Researcher: The target is a GIY-YIG domain-containing protein from Mesorhizobium.

Target sequence: MQRIRIALVCAQALATLRPMTGYAYMTASQKRGTIYIGVTNDLGRRMPEHKSGTGSRFTSRYGVQRLVWYEEFFDITDAIQREKSLKRWPRQWKIELIEKANPEWFELFRGTGW

Starting binder: SLSRNKREFIRAFFKFIKREYRKMENAGREGLEDLVEAALEGLTDAQRRFMRRFLRKNIDALFKFVQQ

Predicted complex (target, then binder):
Amino acid sequence: MQRIRIALVCAQALATLRPMTGYAYMTASQKRGTIYIGVTNDLGRRMPEHKSGTGSRFTSRYGVQRLVWYEEFFDITDAIQREKSLKRWPRQWKIELIEKANPEWFELFRGTGW
Amino acid sequence: SLSRNKREFIRAFFKFIKREYRKMENAGREGLEDLVEAALEGLTDAQRRFMRRFLRKNIDALFKFVQQ
């Protein structure tokens, strides 16, 4: 069985489905700074909007523009539920979630390539 | 509960697996499992995580489906 061929053909067979990827994400002003929580179907569009000051009044006013965490979901509905949950979390839990994979709160947005 | 998009994805995946399984002739359960692992490598990370969770509970249903 040709594993690489099967993987490629599977991707082709499913390409006709409308992709419904959702992201829940957190931006921050600096390491352990102010946190903004959002949801989008397109991080590549949304992060430049925040960084240019057109994304949200909160993030532009307070400089909360560094992408420090995100999670990809099968569709936007799952990402929305994750966002709602995160907004209810204590700040310390959000810090721990960020630091599990990004302990220094580095910028995770890479420009093109999403 | 499963959204429409998740149900459509499952249906498309099952249909793809059945089509490829039939080409293998007498592959059995082990052949199905190998095919599924190969197919999962073609998915995005989110799709793969979803389908692995679904198949953990539903692999027997897939096995029956591919034999129809």

Modeller: Every structure and binding outcome here comes from computation, not measurement.

Researcher: How does a binder with Phe9 to Tyr, Ala12 to Lys and Leu35 to Glu compare with the starting design?

Modeller: Its predicted affinity is a close match, so the start remains the incumbent. The pose changes, though. In helix 1, Tyr9 keeps target Leu17 and Phe74 but trades Leu14 for Met20, while Lys12 only grazes Leu17, where alanine rested. In helix 2, position 35 moves from target Ile6 to Leu8.

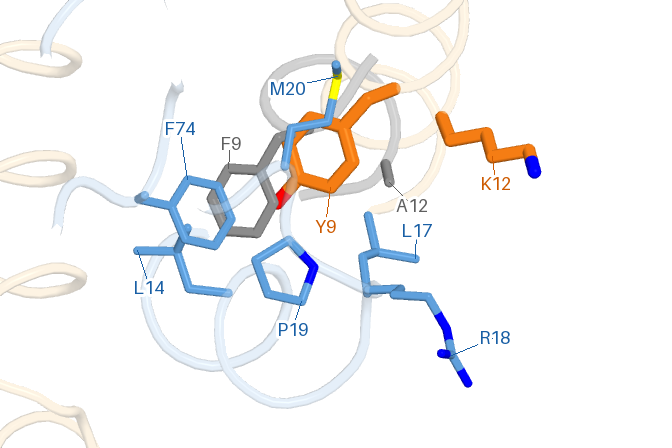
Phe9 to Tyr and Ala12 to Lys near target Leu14, Leu17 and Phe74, with old side chains gray, new ones orange and target residues blue. Each close-up shows one of several predicted models, with close polar atoms joined by dashes; the text counts only contacts that most of the models share.

Researcher: Do Leu2 to Tyr and Lys23 to Arg make association less stable?

Modeller: No, modelled stability is about the same, and neither is kept. Loop position 2 makes no lasting contact either way. Lys23 in helix 1 made none, and arginine only brings positive charge near the likewise positive target Arg5.

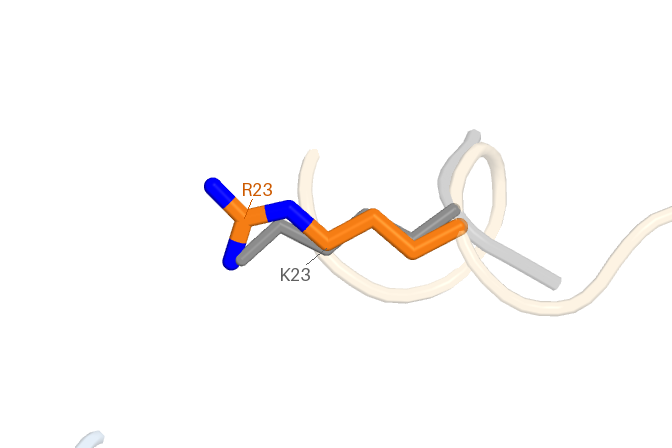
Lys23 to Arg, with no target residue close enough to draw.

Researcher: Do Lys6 to Ile, Gly42 to Ala and Leu43 to Arg push affinity up or down?

Modeller: Far down, in the prediction, with no reliable placement of the binder. Lys6 in helix 1 lay against target Phe74 and formed a salt bridge with Asp78, which isoleucine cannot do. Gly42, ending helix 2, brushed target Ala7 and Ala11, and loop residue Leu43 brushed Cys10 and Leu14. Added bulk or charge may fit poorly there.

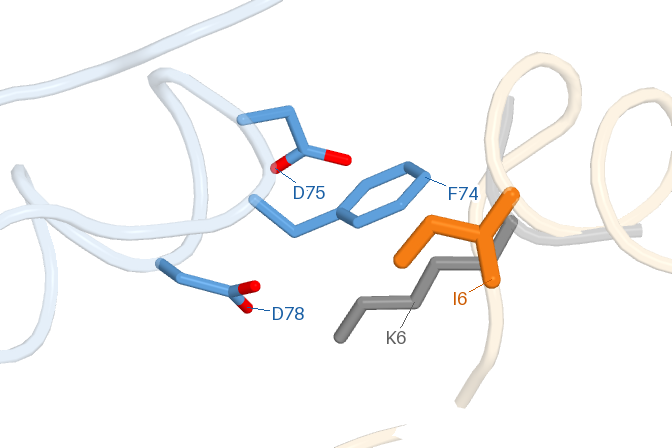
Lys6 to Ile, overlaid on the earlier pose, near target Phe74 and Asp78.

Researcher: How do Phe16 to Met and Glu20 to Thr compare with the incumbent?

Modeller: They fall short in predicted affinity, and the pose is uncertain. From helix 1, Phe16 covered target Ile6, Val9, Cys10 and Ala13, and Glu20 touched Ile6. Flexible methionine and short threonine may cover this nonpolar helix face less well.

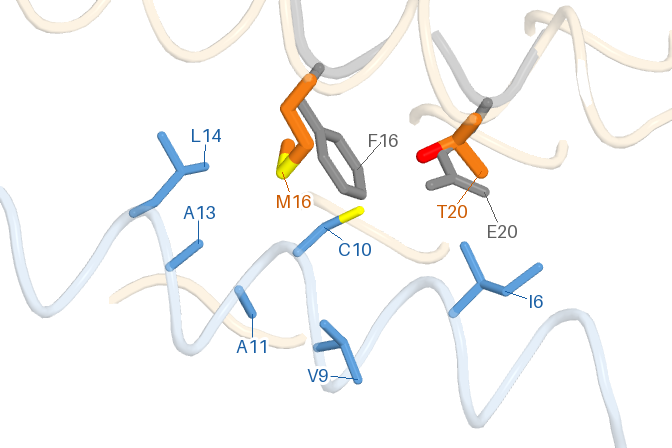
Phe16 to Met and Glu20 to Thr beside target Ile6, Val9 and Cys10.

Researcher: Do Leu35 to Val, Ala38 to Glu and Ala39 to Leu destabilize the complex?

Modeller: Yes, it is predicted to be much less stable, with no dependable pose. These helix 2 residues met the same target helix: Leu35 at Ile6, Ala38 at Arg3 and Ile6, Ala39 at Cys10. Enlarging the alanines plausibly holds the helices apart.

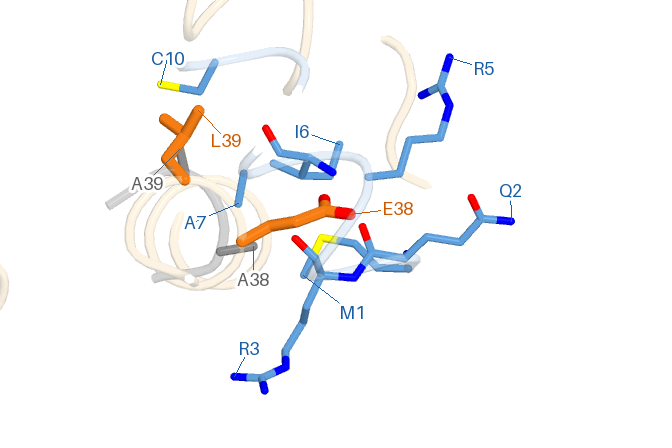
Ala38 to Glu and Ala39 to Leu, overlaid on the earlier pose, near target Arg3, Ile6 and Cys10.

Researcher: Which way do Glu20 to Asp and Ala38 to Phe move affinity?

Modeller: Sharply down, as computed, and the binder has no clear position. Aspartate shortens the side chain that reached target Ile6, while phenylalanine puts a ring where a methyl group sufficed. Crowding at 38 could again contribute.

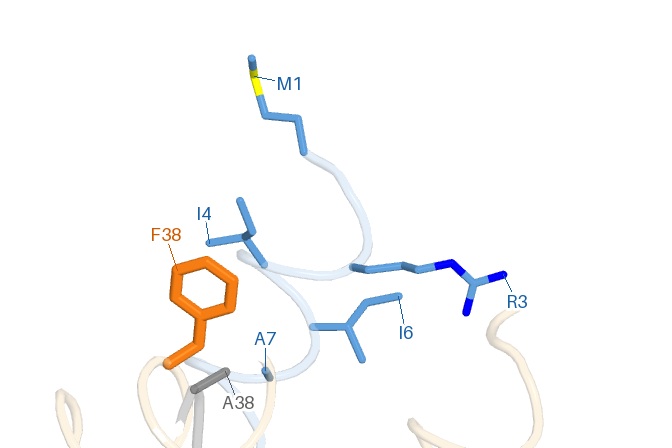
Ala38 to Phe near target Arg3, Ile6 and Ala7.

Researcher: How does the variant with Asn5 to Leu, Leu35 to Met and Arg49 to Tyr compare?

Modeller: It trails the incumbent in predicted binding, and its placement is doubtful. Asn5 in helix 1 touched target Met20, Leu35 touched Ile6, and Arg49 in helix 3 hydrogen-bonded to the Glu72 backbone. Tyrosine may not reproduce that bond, but the effects can't be separated.

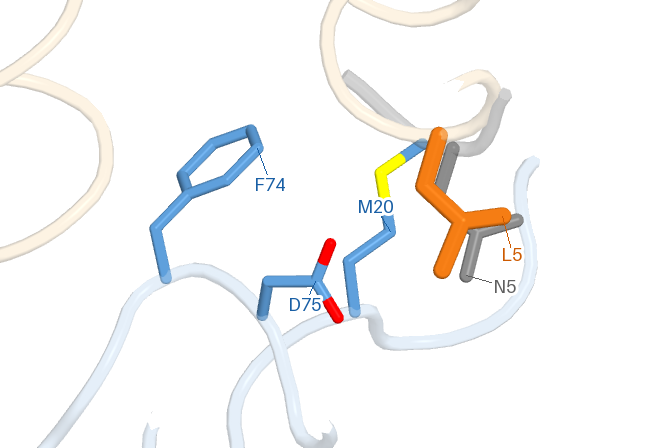
Asn5 to Leu near target Met20, Phe74 and Asp75.

Researcher: Do Phe16 to Tyr, Leu35 to Ile and Ala38 to Gly weaken association?

Modeller: Yes, modelled association is less stable, without a trustworthy pose. All the original residues met target Ile6. Tyrosine adds a hydroxyl at a nonpolar patch, while isoleucine and glycine favor helices less than the residues they replace. Any of these could matter.

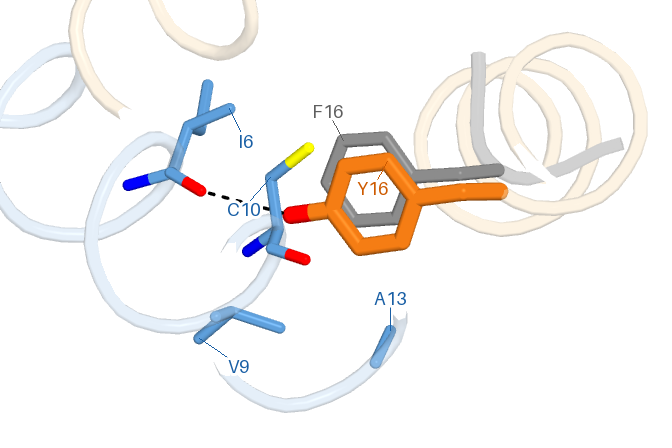
Phe16 to Tyr beside target Ile6, Val9, Cys10 and Ala13.

Researcher: Do Asn5 to Arg, Phe9 to Leu and Gln67 to Asn raise or lower affinity?

Modeller: They lower predicted affinity and leave the pose unresolved. Gln67 in helix 3 had no regular contact, which points toward the changes at Asn5, beside target Met20, or Phe9, against Leu14, Leu17 and Phe74.

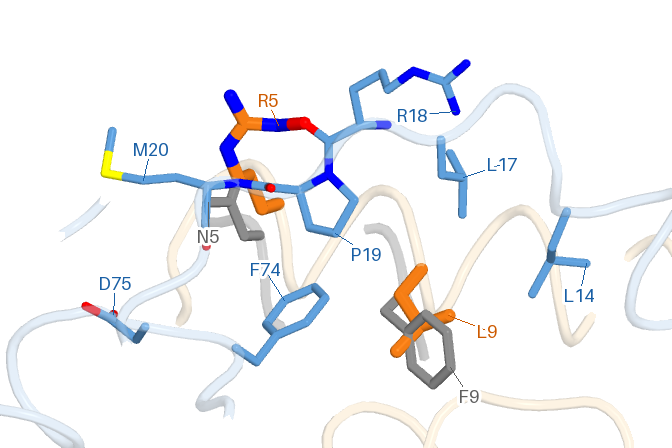
Asn5 to Arg and Phe9 to Leu near target Leu17, Met20 and Phe74.

Researcher: How do Lys23 to Arg and Ala46 to Val compare with the incumbent?

Modeller: They outperform it in the prediction, and this variant becomes the incumbent. Ala46 in helix 3 touched only target Glu72, whereas the larger, nonpolar valine also reaches Phe73 and Phe74. Arg23 again sits near target Arg5. Valine's wider packing is the likelier cause, although it isn't isolated.

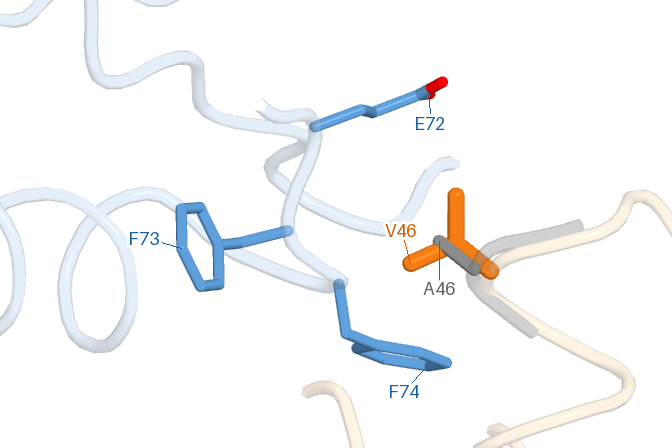
Ala46 to Val beside target Glu72, Phe73 and Phe74.

Researcher: Do Phe9 to Leu and Glu25 to Gly make this complex less stable?

Modeller: Yes, far less stable in the model, with no credible pose. Leucine offers target Leu14, Leu17 and Phe74 less surface than the ring did. Glu25 had no persistent contact, though glycine could loosen its loop.

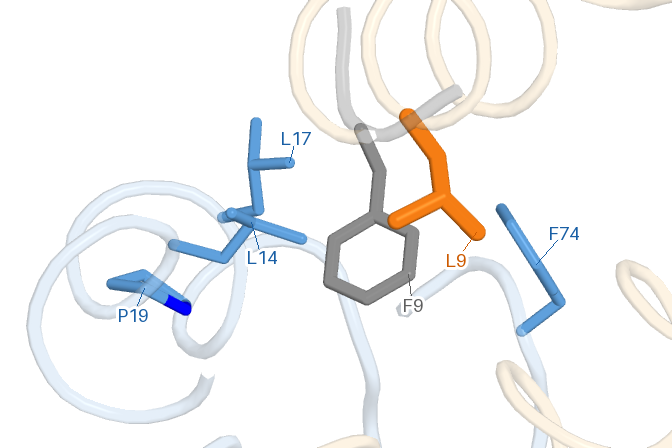
Phe9 to Leu near target Leu14, Leu17 and Phe74.

Researcher: Does affinity go up or down with Leu2 to Tyr and Asn5 to Arg?

Modeller: Down, by prediction. Position 2 still makes no stable contact. Asn5 only skimmed target Met20, Phe74 and Asp75, while arginine lies against Asp75 and forms a salt bridge with it. That looks favorable, so the contacts don't explain the decline.

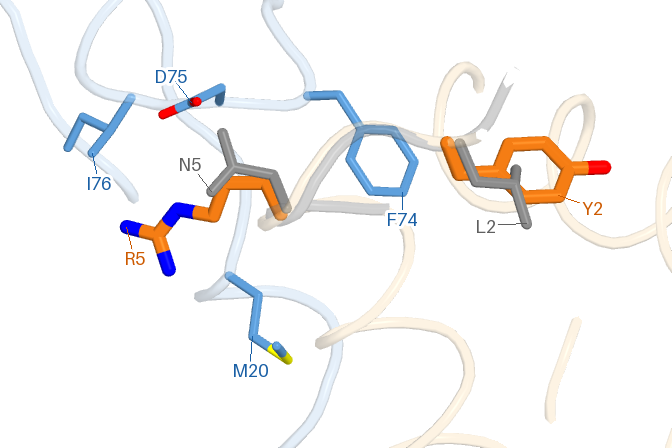
Asn5 to Arg and Leu2 to Tyr, with the old binder overlaid on the new pose, and target Met20, Phe74 and Asp75.

Researcher: How do Ser3 to Arg, Lys6 to Tyr and Glu41 to Tyr measure up?

Modeller: They fall far short in computed affinity, and the binder can't be placed reliably. Loop residue Ser3 hydrogen-bonded to target Asp75, Lys6 paired with Asp78, and Glu41 in helix 2 grazed Arg3 and Ala7. The bulky replacements may disrupt the polar contacts with those aspartates.

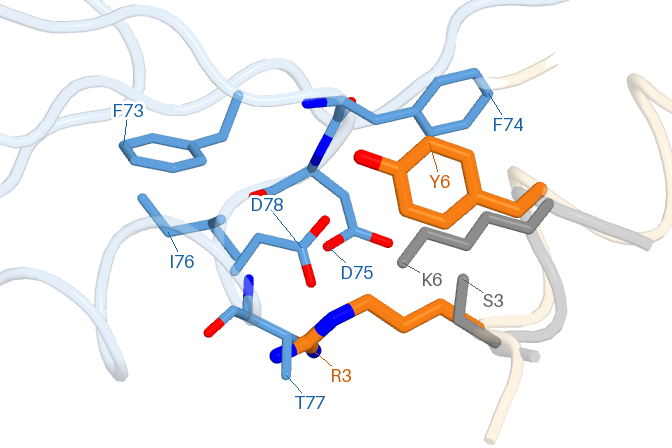
Lys6 to Tyr and Ser3 to Arg, overlaid on the earlier pose, near target Asp75 and Asp78.

Researcher: Do Phe9 to Leu and Met24 to Ile destabilize association?

Modeller: Yes, predicted stability drops steeply, and the pose is unclear. Position 9 again loses its ring beside target Phe74, and the shorter isoleucine may not reach target Met1 as loop residue Met24 did.

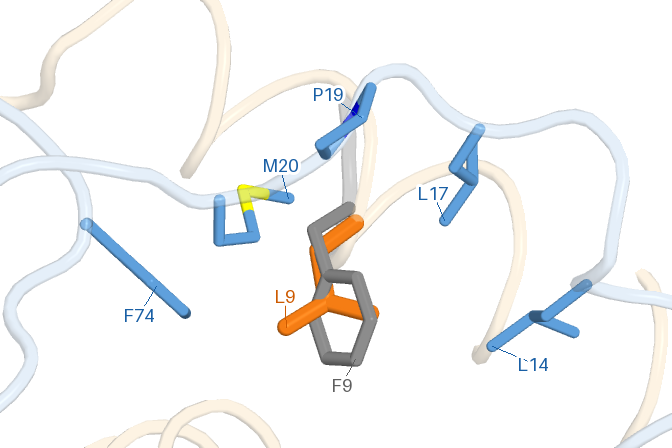
Phe9 to Leu beside target Leu14, Leu17 and Phe74.

Researcher: Which direction do Asn5 to Arg and Lys6 to Gly take affinity?

Modeller: Well down, in the model, with no settled pose. Arginine replaces an asparagine that made only light contact. Glycine has no side chain to offer target Asp78 or Phe74, and may also fray helix 1.

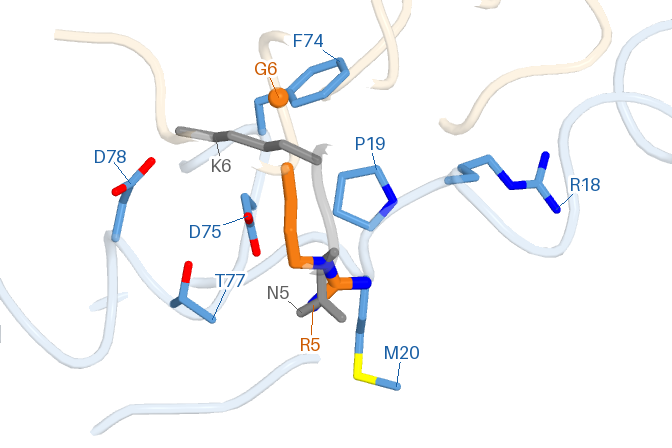
Asn5 to Arg and Lys6 to Gly near target Phe74, Asp75 and Asp78.

Researcher: How do Phe9 to Leu, Ile10 to Val and Val46 to Ala compare?

Modeller: They are predicted to bind far more weakly, with uncertain geometry. Positions 9 and 46 both shrink, probably thinning the packing around target Phe74. Ile10 in helix 1 had no consistent target contact.

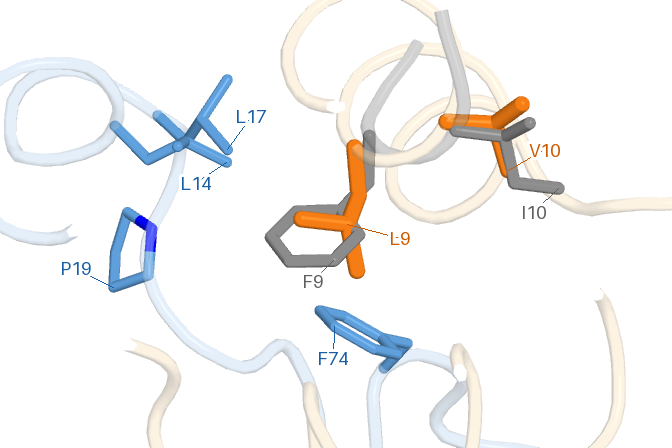
Phe9 to Leu and Ile10 to Val near target Leu14, Leu17 and Phe74.

Researcher: Do Lys6 to Ser, Phe9 to Leu and Met24 to Ile make association less stable?

Modeller: No, modelled association becomes far more stable, giving a new incumbent. Ser6 replaces lysine's salt bridge to target Asp78 with a hydrogen bond and gives up the Phe74 contact. Leu9 keeps target Leu14, Leu17 and Phe74, while Ile24 loses Met1. Binder Ser3 now rests against target Asp75 and Thr77 and gains a backbone hydrogen bond to Asp78. Binder Ala12 and Phe16 release target Leu17 and Ala13, respectively.

The other two mutations fared badly without Ser6, so serine makes the difference in this combination. Perhaps a short, polar side chain lets the start of helix 1 settle closer while still bonding to Asp78, which isoleucine, tyrosine and glycine apparently do not achieve.

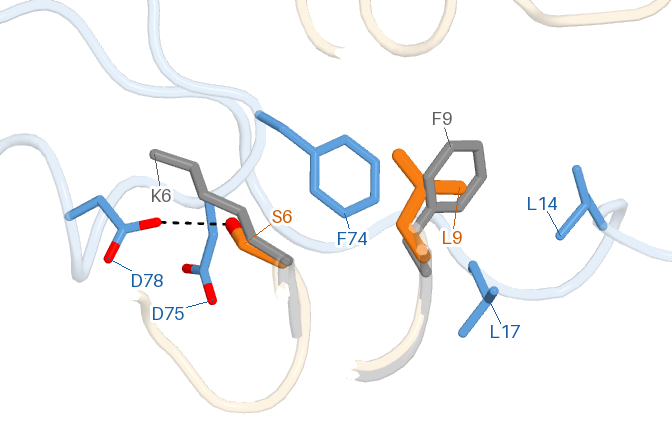
Phe9 to Leu and Lys6 to Ser, with the old binder overlaid on the new pose, near target Leu14, Phe74 and Asp78.

Researcher: Do Leu35 to Ile and Gly42 to Val push affinity up or down?

Modeller: Far down, as predicted, with no convincing pose. Isoleucine reshapes the side chain that met target Ile6, and valine adds bulk where glycine just skimmed Ala7 and Ala11. The earlier variant with alanine at 42 also suffered, suggesting little room, though neither mutation came alone.

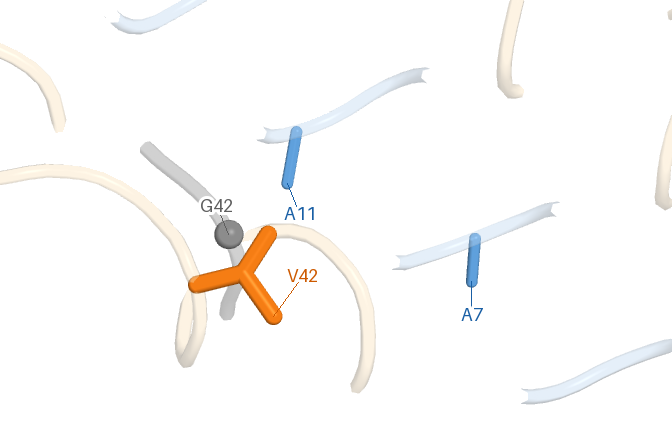
Gly42 to Val beside target Ala7 and Ala11.

Researcher: Which design is best overall?

Modeller: The one carrying Lys6 to Ser, Phe9 to Leu, Lys23 to Arg, Met24 to Ile and Ala46 to Val. It is predicted to bind far better than the start, with a confidently modelled interface.

Final binder: SLSRNSRELIRAFFKFIKREYRRIENAGREGLEDLVEAALEGLTDVQRRFMRRFLRKNIDALFKFVQQ

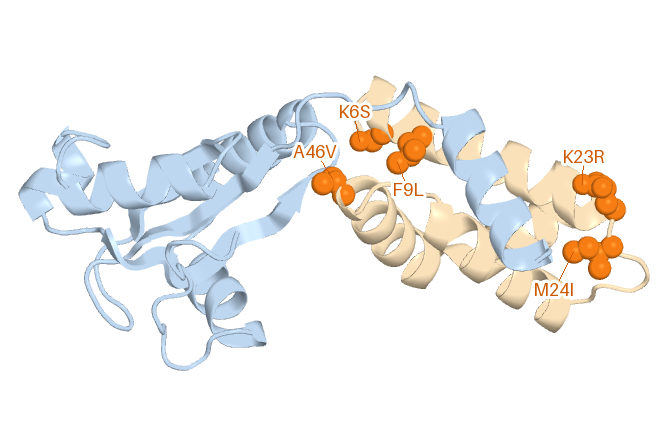
The final complex, with the target pale blue, the binder pale orange and the changed side chains as orange spheres.

Researcher: What does this target want from a binder?

Modeller: The predictions favor nonpolar cover for the target helix running from Ile6 to Leu14, supplied by binder Phe13, Phe16, Leu35 and Leu43, with small residues at 38, 39 and 42. Binder Leu9, Val46 and Phe50 surround target Phe74, although leucine at 9 does well only in the design with Ser6.

They also favor short hydrogen-bonding side chains at binder positions 3, 5 and 6, facing target Asp75 and Asp78. Binder Gln47 bonds to the backbone of target Leu14 and Leu17, and salt bridges join binder Glu20, Glu41 and Arg49 to target Arg5, Arg3 and Glu72, respectively.

The mutations came in groups, so the warnings are tentative: the predictions disfavor bulk along the close-fitting face of helix 2, replacing Phe16, arginine at 5, and a hydrophobic residue or glycine at 6.